# Side-chain changes in a minibinder for a sugar-phosphate nucleotidyltransferase

The target was a bacterial sugar-phosphate nucleotidyltransferase, or possibly one domain of it.

Target sequence: MVQRQKAKSDEWYTPVDAVMAIEPFVRPYNKIWCPFDKPESNFVKVLSKTHEVVCSHIENGGDFFSTFEECDAIVSNPPFSMRNEIYQRLFDLGKPFAMVGNMAGLFDAKKRMEMFRKYQFEMLVMYPRVKFISPDNLELNSPTYQSCYVCHGILPQKIMFTDLKGID

Starting binder sequence: MSRDDDDYFDFDGPGGYMSPEDYKALKRMFEREIDEFLKAAERHKNNPEKREEIEQMIRKLVKSMKKLKEYYEAEQEELRRQR

In silico complex, binder last:
Amino acid sequence: MVQRQKAKSDEWYTPVDAVMAIEPFVRPYNKIWCPFDKPESNFVKVLSKTHEVVCSHIENGGDFFSTFEECDAIVSNPPFSMRNEIYQRLFDLGKPFAMVGNMAGLFDAKKRMEMFRKYQFEMLVMYPRVKFISPDNLELNSPTYQSCYVCHGILPQKIMFTDLKGID
Amino acid sequence: MSRDDDDYFDFDGPGGYMSPEDYKALKRMFEREIDEFLKAAERHKNNPEKREEIEQMIRKLVKSMKKLKEYYEAEQEELRRQR
């Protein structure tokens, strides 16, 4: 019998306070596509209060690389794999986007750095460290490194910092 | 490469290039995170396995800071070419 799947692949869930951190910056948009989210995601739950939201997920037949949802902006927490390809498609789609990312390793790939220079990115750094929700319990898990949103066409400045302790 | 009209970049969205102030703020964030891990390593000095894990995290952050600097310097070089 096969043991449980790898617990740490792409199953970490974004907490409400991290979603609330980006919500003000996507409020001007009407329809949000959450391409790495199931309906129970906090992105879907929170953003649906103020936006029309469509979500898709590879486990539900929504392969990001072959699917397009009509939208005004794209907001999600992408898988750790294929990050360069994900960013390239996001820039190719030409929509504003905000994607949860990890400060460590963000600039490690030469191709990704070239993409960020060519297309211009913005960054919302979230402080203190985001506490992600594990799928196998309700305990919050501290990530190893600081989290951010990697953005394009979302933020009023290139680099911003936000404090997660008090989302109004 | 000339500063004339054949190097036009049409960047979408605000912010443009990373400012010196933005770079310094991100650098300070990395330095603070490294300092927190250095304190955690000291707290676990009697647990070699945990200490090695923390030291690997520090090495990753140091590399990340180095890569951020490379990114920033590449943008600054591009700006100098445009002046």
């Amino acid at each position: 019998m096969v043991q449980r799947q790898k617990a740490k692949s792409d199953e970490w869930y974004t907490p409400v306070d991290a979603v609330m951190a980006i919500e003000p910056f996507v409020r001007p948009y009407n329809k949000i596509w959450c391409p790495f989210d199931k309906p129970e995601s906090n992105f879907v739950k929170v953003l649906s209060k103020t936006h029309e939201v469509v979500c898709s997920h590879i486990e539900n037949g929504g392969d990001f690389f072959s699917t397009f949802e009509e939208c005004d902006a794209i907001v999600s927490n992408p898988p750790f794999s294929m990050r360069n390809e994900i960013y390239q498609r996001l820039f190719d789609l030409g929509k504003p986007f905000a994607m949860v990312g990890n400060m460590a390793g963000l600039f490690d790939a030469k191709k990704r750095m070239e993409m960020f220079r060519k297309y211009q990115f913005e960054m919302l750094v979230m402080y203190p460290r985001v506490k992600f929700i594990s799928p196998d319990n309700l305990e919050l898990n501290s990530p190893t490194y600081q989290s951010c949103y990697v953005c394009h066409g979302i933020l009023p400045q290139k680099i911003m910092f936000t404090d997660l302790k008090g989302i109004d | 490469m000339s500063r004339d009209d054949d190097d036009y970049f049409d960047f979408d969205g605000p912010g443009g290039y990373m400012s010196p102030e933005d770079y310094k703020a991100l650098k300070r964030m990395f330095e603070r995170e490294i300092d927190e891990f250095l304190k955690a390593a000291e707290r676990h000095k009697n647990n070699p396995e945990k200490r090695e894990e923390i030291e690997q995290m520090i090495r990753k952050l140091v590399k990340s800071m180095k890569k951020l600097k490379e990114y920033y310097e590449a943008e600054q070089e591009e700006l100098r070419r445009q002046r």

All structures and effects on binding described here came from computation, and none was measured.

## The helices around target Met103 to Gly105

The first candidate carried F30L, and with it in place, predicted binding rose. Binder Phe30, in helix 1, had rested against target Met103, and leucine kept that contact. Nearby, binder Met29 picked up target Val125 and binder Glu33 picked up target Tyr145. Farther off, binder Lys50 gained a hydrogen bond to target Ser142, while binder Glu75 stopped packing against target Arg117. Leucine is hydrophobic but less bulky than phenylalanine, so it may have let the helix settle more comfortably. This candidate became the current lead.

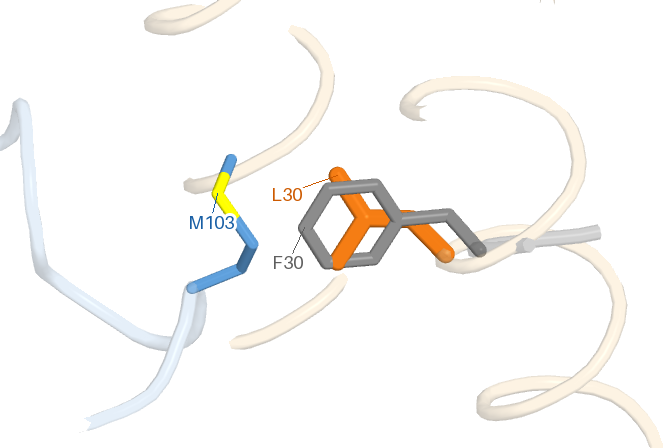
F30L beside target Met103, with the old side chain in gray, the new one in orange and target residues in blue. Throughout, dashed lines are the polar contacts of just the one model drawn; a bond that most other predictions lack is treated as absent in the text.

As far as binding the target went, S64A in helix 2 was predicted to be strongly detrimental. Binder Ser64 had made a hydrogen bond to the backbone of target Gly105. Alanine has no hydroxyl, and it only grazed target Met103 and Ala104. The binder shifted, losing contacts that included the salt bridge from its Glu36 to target Arg129 and the packing of its Phe37 on target Pro143. That small hydroxyl probably helped hold the helix in register, and serine stayed.

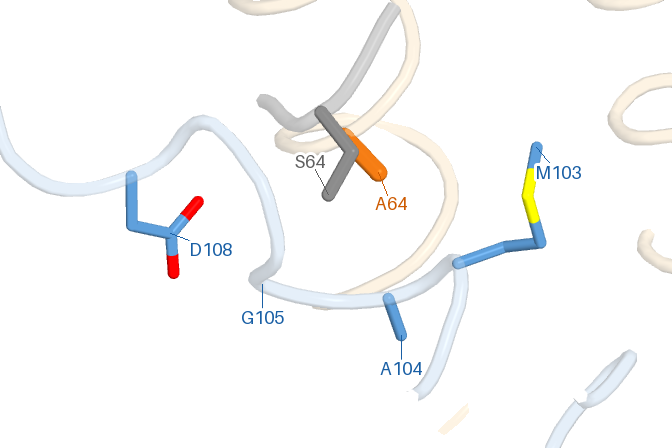
S64A with target Met103, Ala104, Gly105 and Asp108.

The L61A variant of the binder lost predicted affinity. One helical turn before Ser64, binder Leu61 had lain against target Ala104 and Tyr145, whereas alanine made no consistent contact with the target. The hydrogen bond from binder Tyr71 to the backbone of target Phe116 also disappeared. Trimming the leucine likely left a hydrophobic space unfilled, and the current lead was unchanged.

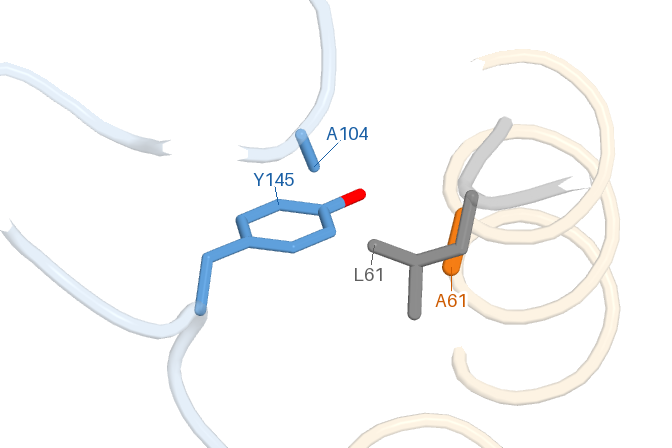
L61A with target Ala104 and Tyr145.

## The N-terminal loop and the contact with target Asp108

With F11H in place, predicted binding fell sharply, and the binder could no longer be placed on the target with confidence. Binder Phe11, in the N-terminal loop, had no persistent target contact in the current lead, so the contacts did not explain this. Possibly its nonpolar ring supported the loop's own shape in a way the more polar histidine could not. The mutation was dropped.

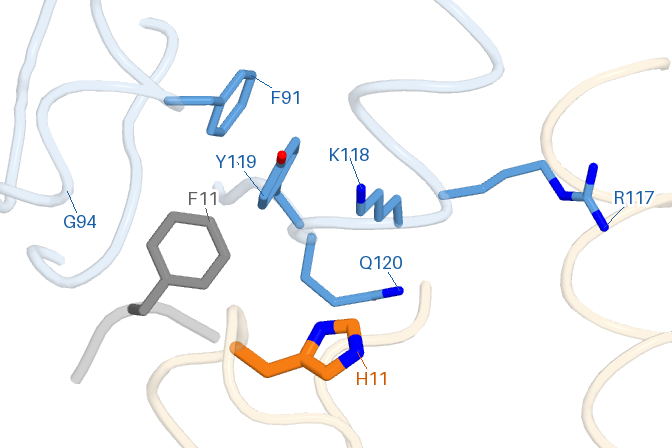
F11H laid onto the current lead's pose, with target Phe91, Gly94 and Arg117 to Gln120.

For binding to the target, K63R in helix 2 came out as strongly detrimental in the prediction. Binder Lys63 had leaned against target Asp108, but arginine scarcely reached it. The binder moved, its Ile54 and Met57 came off target Pro143, and its Lys50 lost the hydrogen bond to target Ser142. Both side chains are positive, so charge could not account for the difference, and the loss may have had more to do with the altered pose. Lysine was kept.

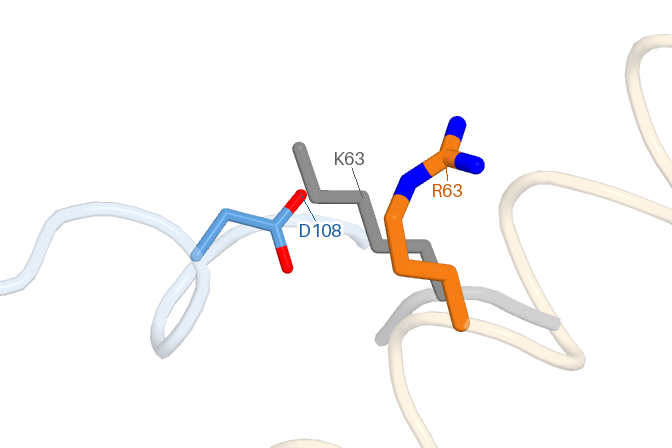
K63R next to target Asp108.

The D10E variant kept roughly the same predicted affinity. Neither aspartate nor glutamate at this binder loop position held a contact with the target. Lengthening an acidic side chain that touched nothing apparently mattered little, and the current lead remained the F30L design.

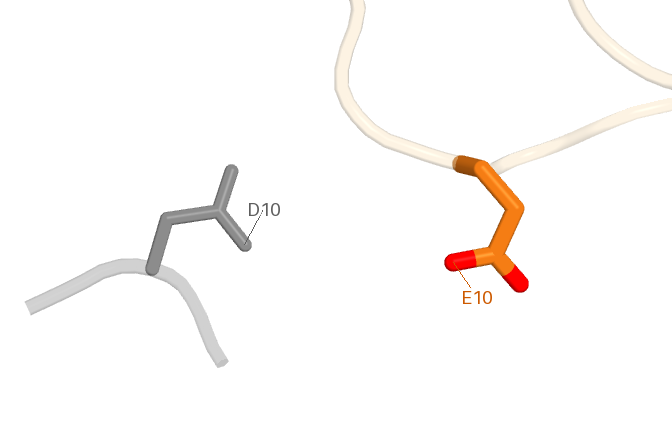
D10E with the earlier binder laid onto the new pose and no target residue near enough to draw.

## The surfaces facing target Tyr145 and Ile159

With E33Y in helix 1, modelled binding dropped steeply. Binder Glu33 had packed against target Tyr145 and Gln146 and made a hydrogen bond to the Gln146 backbone. Tyrosine lay against target Tyr127 and Thr144 instead, and the pose changed. Binder Met29 lost target Val125 and Gln146, and binder Phe37 lost target Pro143. The ring found surface to cover, but seemingly at the cost of a well-placed hydrogen bond and its neighbors' packing. It was not carried forward.

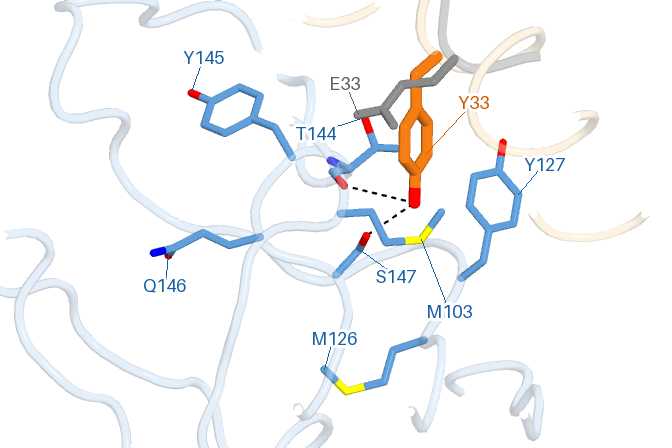
E33Y among target residues including Tyr127, Thr144, Tyr145 and Gln146.

As far as predicted binding went, L61K was highly detrimental, leaving no reliable model of the complex. It put a charged amine where binder Leu61 had fitted against target Ala104 and Tyr145, and burying a charge without a partner is costly. Together with the milder loss from alanine, this suggested that the position needed both bulk and nonpolar character. Leucine stayed.

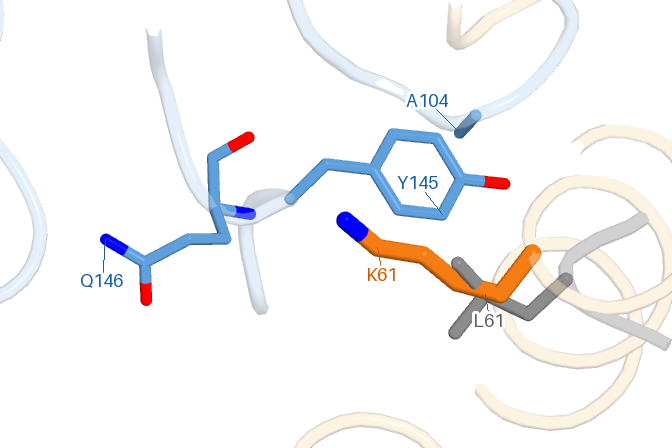
L61K laid onto the current lead's pose, with target Ala104, Tyr145 and Gln146.

The L26D variant lost much of its predicted affinity and also gave no trustworthy pose. Binder Leu26, in helix 1, had sat against Ile159 on a target strand. Aspartate is short, charged and a poor helix former, so it probably suited neither that greasy surface nor the helix. The current lead kept its leucine.

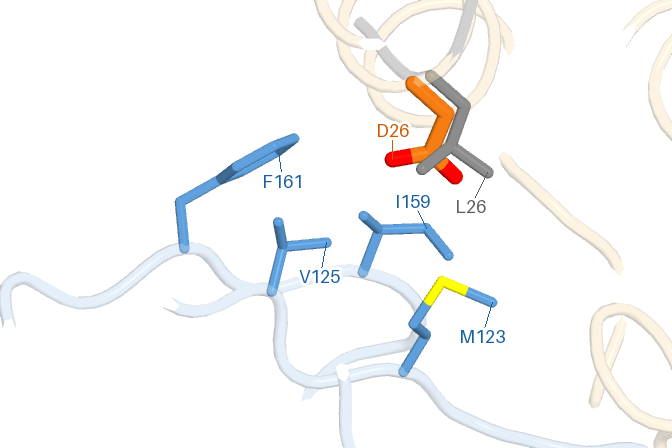
L26D laid onto the current lead's pose, with target Met123, Val125, Ile159 and Phe161.

With E33D in place, predicted binding fell a long way. Aspartate formed a salt bridge with target Arg129, but gave up binder Glu33's packing on target Tyr145 and Gln146 and its hydrogen bond to the Gln146 backbone. Binder Leu26 gained target Met123, while binder Ile54 and Met57 lost target Pro143. Since both tyrosine and aspartate had lost the backbone bond, glutamate's particular reach and geometry appeared to matter more than charge alone. Glu33 was retained.

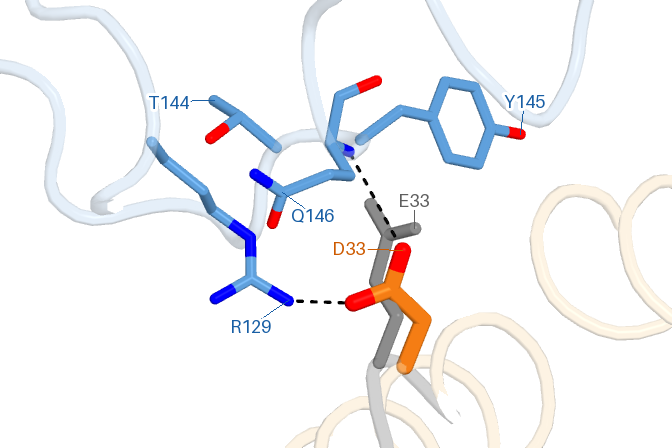
E33D with target Arg129, Thr144, Tyr145 and Gln146.

## The regions around target Met160 and Pro143

In terms of binding the target, D10A was predicted to be beneficial. Binder Asp10 had made no lasting contact, but alanine nestled against target Gln157 and Met160. The pose shifted, and binder Arg3 now packed on target Met20 and Ala21 and made a hydrogen bond to target Thr162. Glutamate had changed little here, so a small, uncharged side chain may have been what let the loop lie down on the target. This candidate, carrying F30L and D10A, became the current lead.

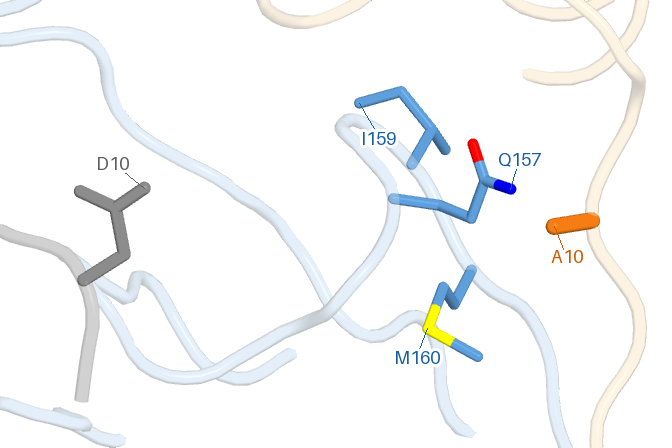
D10A with the earlier binder laid onto the new pose, beside target Gln157, Ile159 and Met160.

The I54L variant held about level with the current lead in predicted affinity. In binder helix 2, leucine covered target Pro143 as isoleucine had, although the backbone hydrogen bond between binder Met57 and target Tyr145 was lost. The proline ring seemed to accept either shape of aliphatic side chain. With no clear gain, isoleucine stayed.

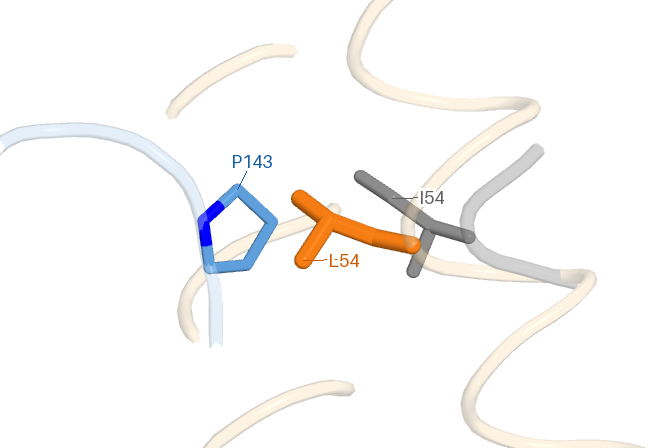
I54L against target Pro143.

## Helix 2 along target Phe107 and Asp108

With K63R in place again, this time alongside D10A, predicted binding stayed about level. Arginine kept binder Lys63's packing against target Asp108 and added a salt bridge to it, while binder Leu26 lost target Phe161. The same mutation had been very costly before, so its effect evidently depended on the background. Perhaps the newly engaged loop steadied the pose, though the contacts could not establish that. The salt bridge brought no net gain, and lysine was kept.

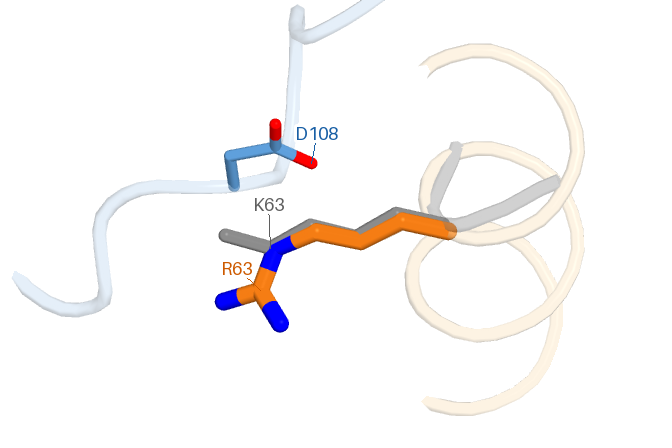
K63R in the D10A background, next to target Asp108.

As for binding the target, K67N was detrimental in the prediction. Binder Lys67 had stretched across target Phe107 and Asp108, and the shorter asparagine traded that packing for a hydrogen bond to the Phe107 backbone. Binder Lys60 gained packing and a salt bridge with target Asp108, and binder Ser64 switched its hydrogen bond from the backbone of target Gly105 to that of Ala104. Binder Leu26 and Ile54 lost target Phe161 and Pro143, respectively. The new polar contacts apparently did not make up for the lost packing, and the mutation was set aside.

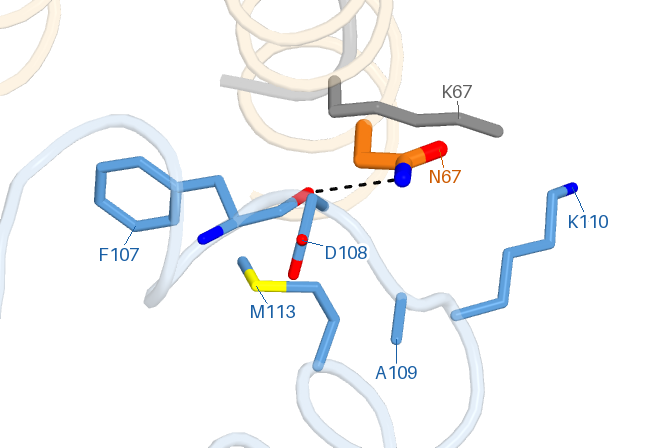
K67N with target Phe107, Asp108, Ala109, Lys110 and Met113.

The Y71W variant suffered a large loss of predicted affinity, and its position on the target became uncertain. Binder Tyr71 had sat among target Phe107, Met113, Phe116, Arg117 and Phe121. Tryptophan's fused rings were probably too large or the wrong shape for that pocket, although without a dependable pose this remained an inference. Tyrosine stayed.

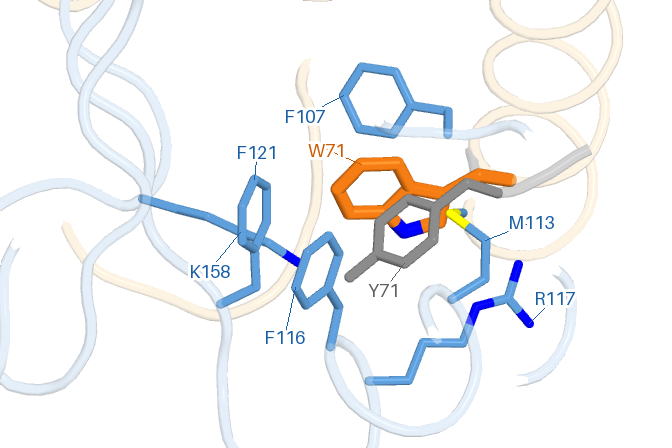
Y71W laid onto the current lead's pose, with target Phe107, Met113, Phe116, Arg117, Phe121 and Lys158.

## The interface as a whole

The best design overall carried F30L and D10A. It was predicted to bind better than the starting design, with a confidently modelled interface.

Final binder sequence: MSRDDDDYFAFDGPGGYMSPEDYKALKRMLEREIDEFLKAAERHKNNPEKREEIEQMIRKLVKSMKKLKEYYEAEQEELRRQR

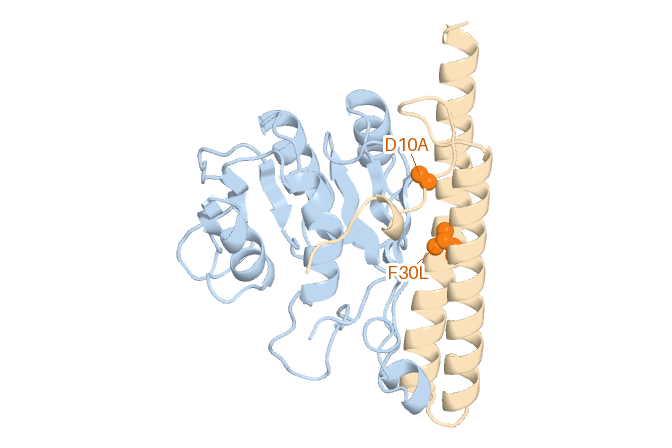
The final complex, with the target in pale blue, the binder in pale orange and the side chains changed by F30L and D10A as orange spheres.

The predictions favored nonpolar side chains of moderate size at the heart of the interface: binder Leu26 against target Met103, Ile159 and Phe161, binder Leu30 against target Met103, and binder Leu61 against target Ala104 and Tyr145. Binder position 54 took isoleucine or leucine over target Pro143, while position 71 preferred tyrosine in the pocket by target Phe107.

Among polar residues, they favored those that reached the target's backbone, with binder Glu33 at target Gln146 and binder Ser64 at target Gly105. Binder position 67 did better with a long lysine than with asparagine, and lysine was the safer choice at 63. In the binder's loop, they favored a small, neutral alanine at 10, against target Gln157 and Met160, and phenylalanine at 11, which touched target Phe161 in the final design.

The changes they disfavored were a charge at binder position 26 or 61, trimming 61 or 64 to alanine, shortening or enlarging Glu33, histidine at 11 and tryptophan at 71. A new salt bridge or hydrogen bond was no guarantee of better predicted binding when existing packing was lost along with it.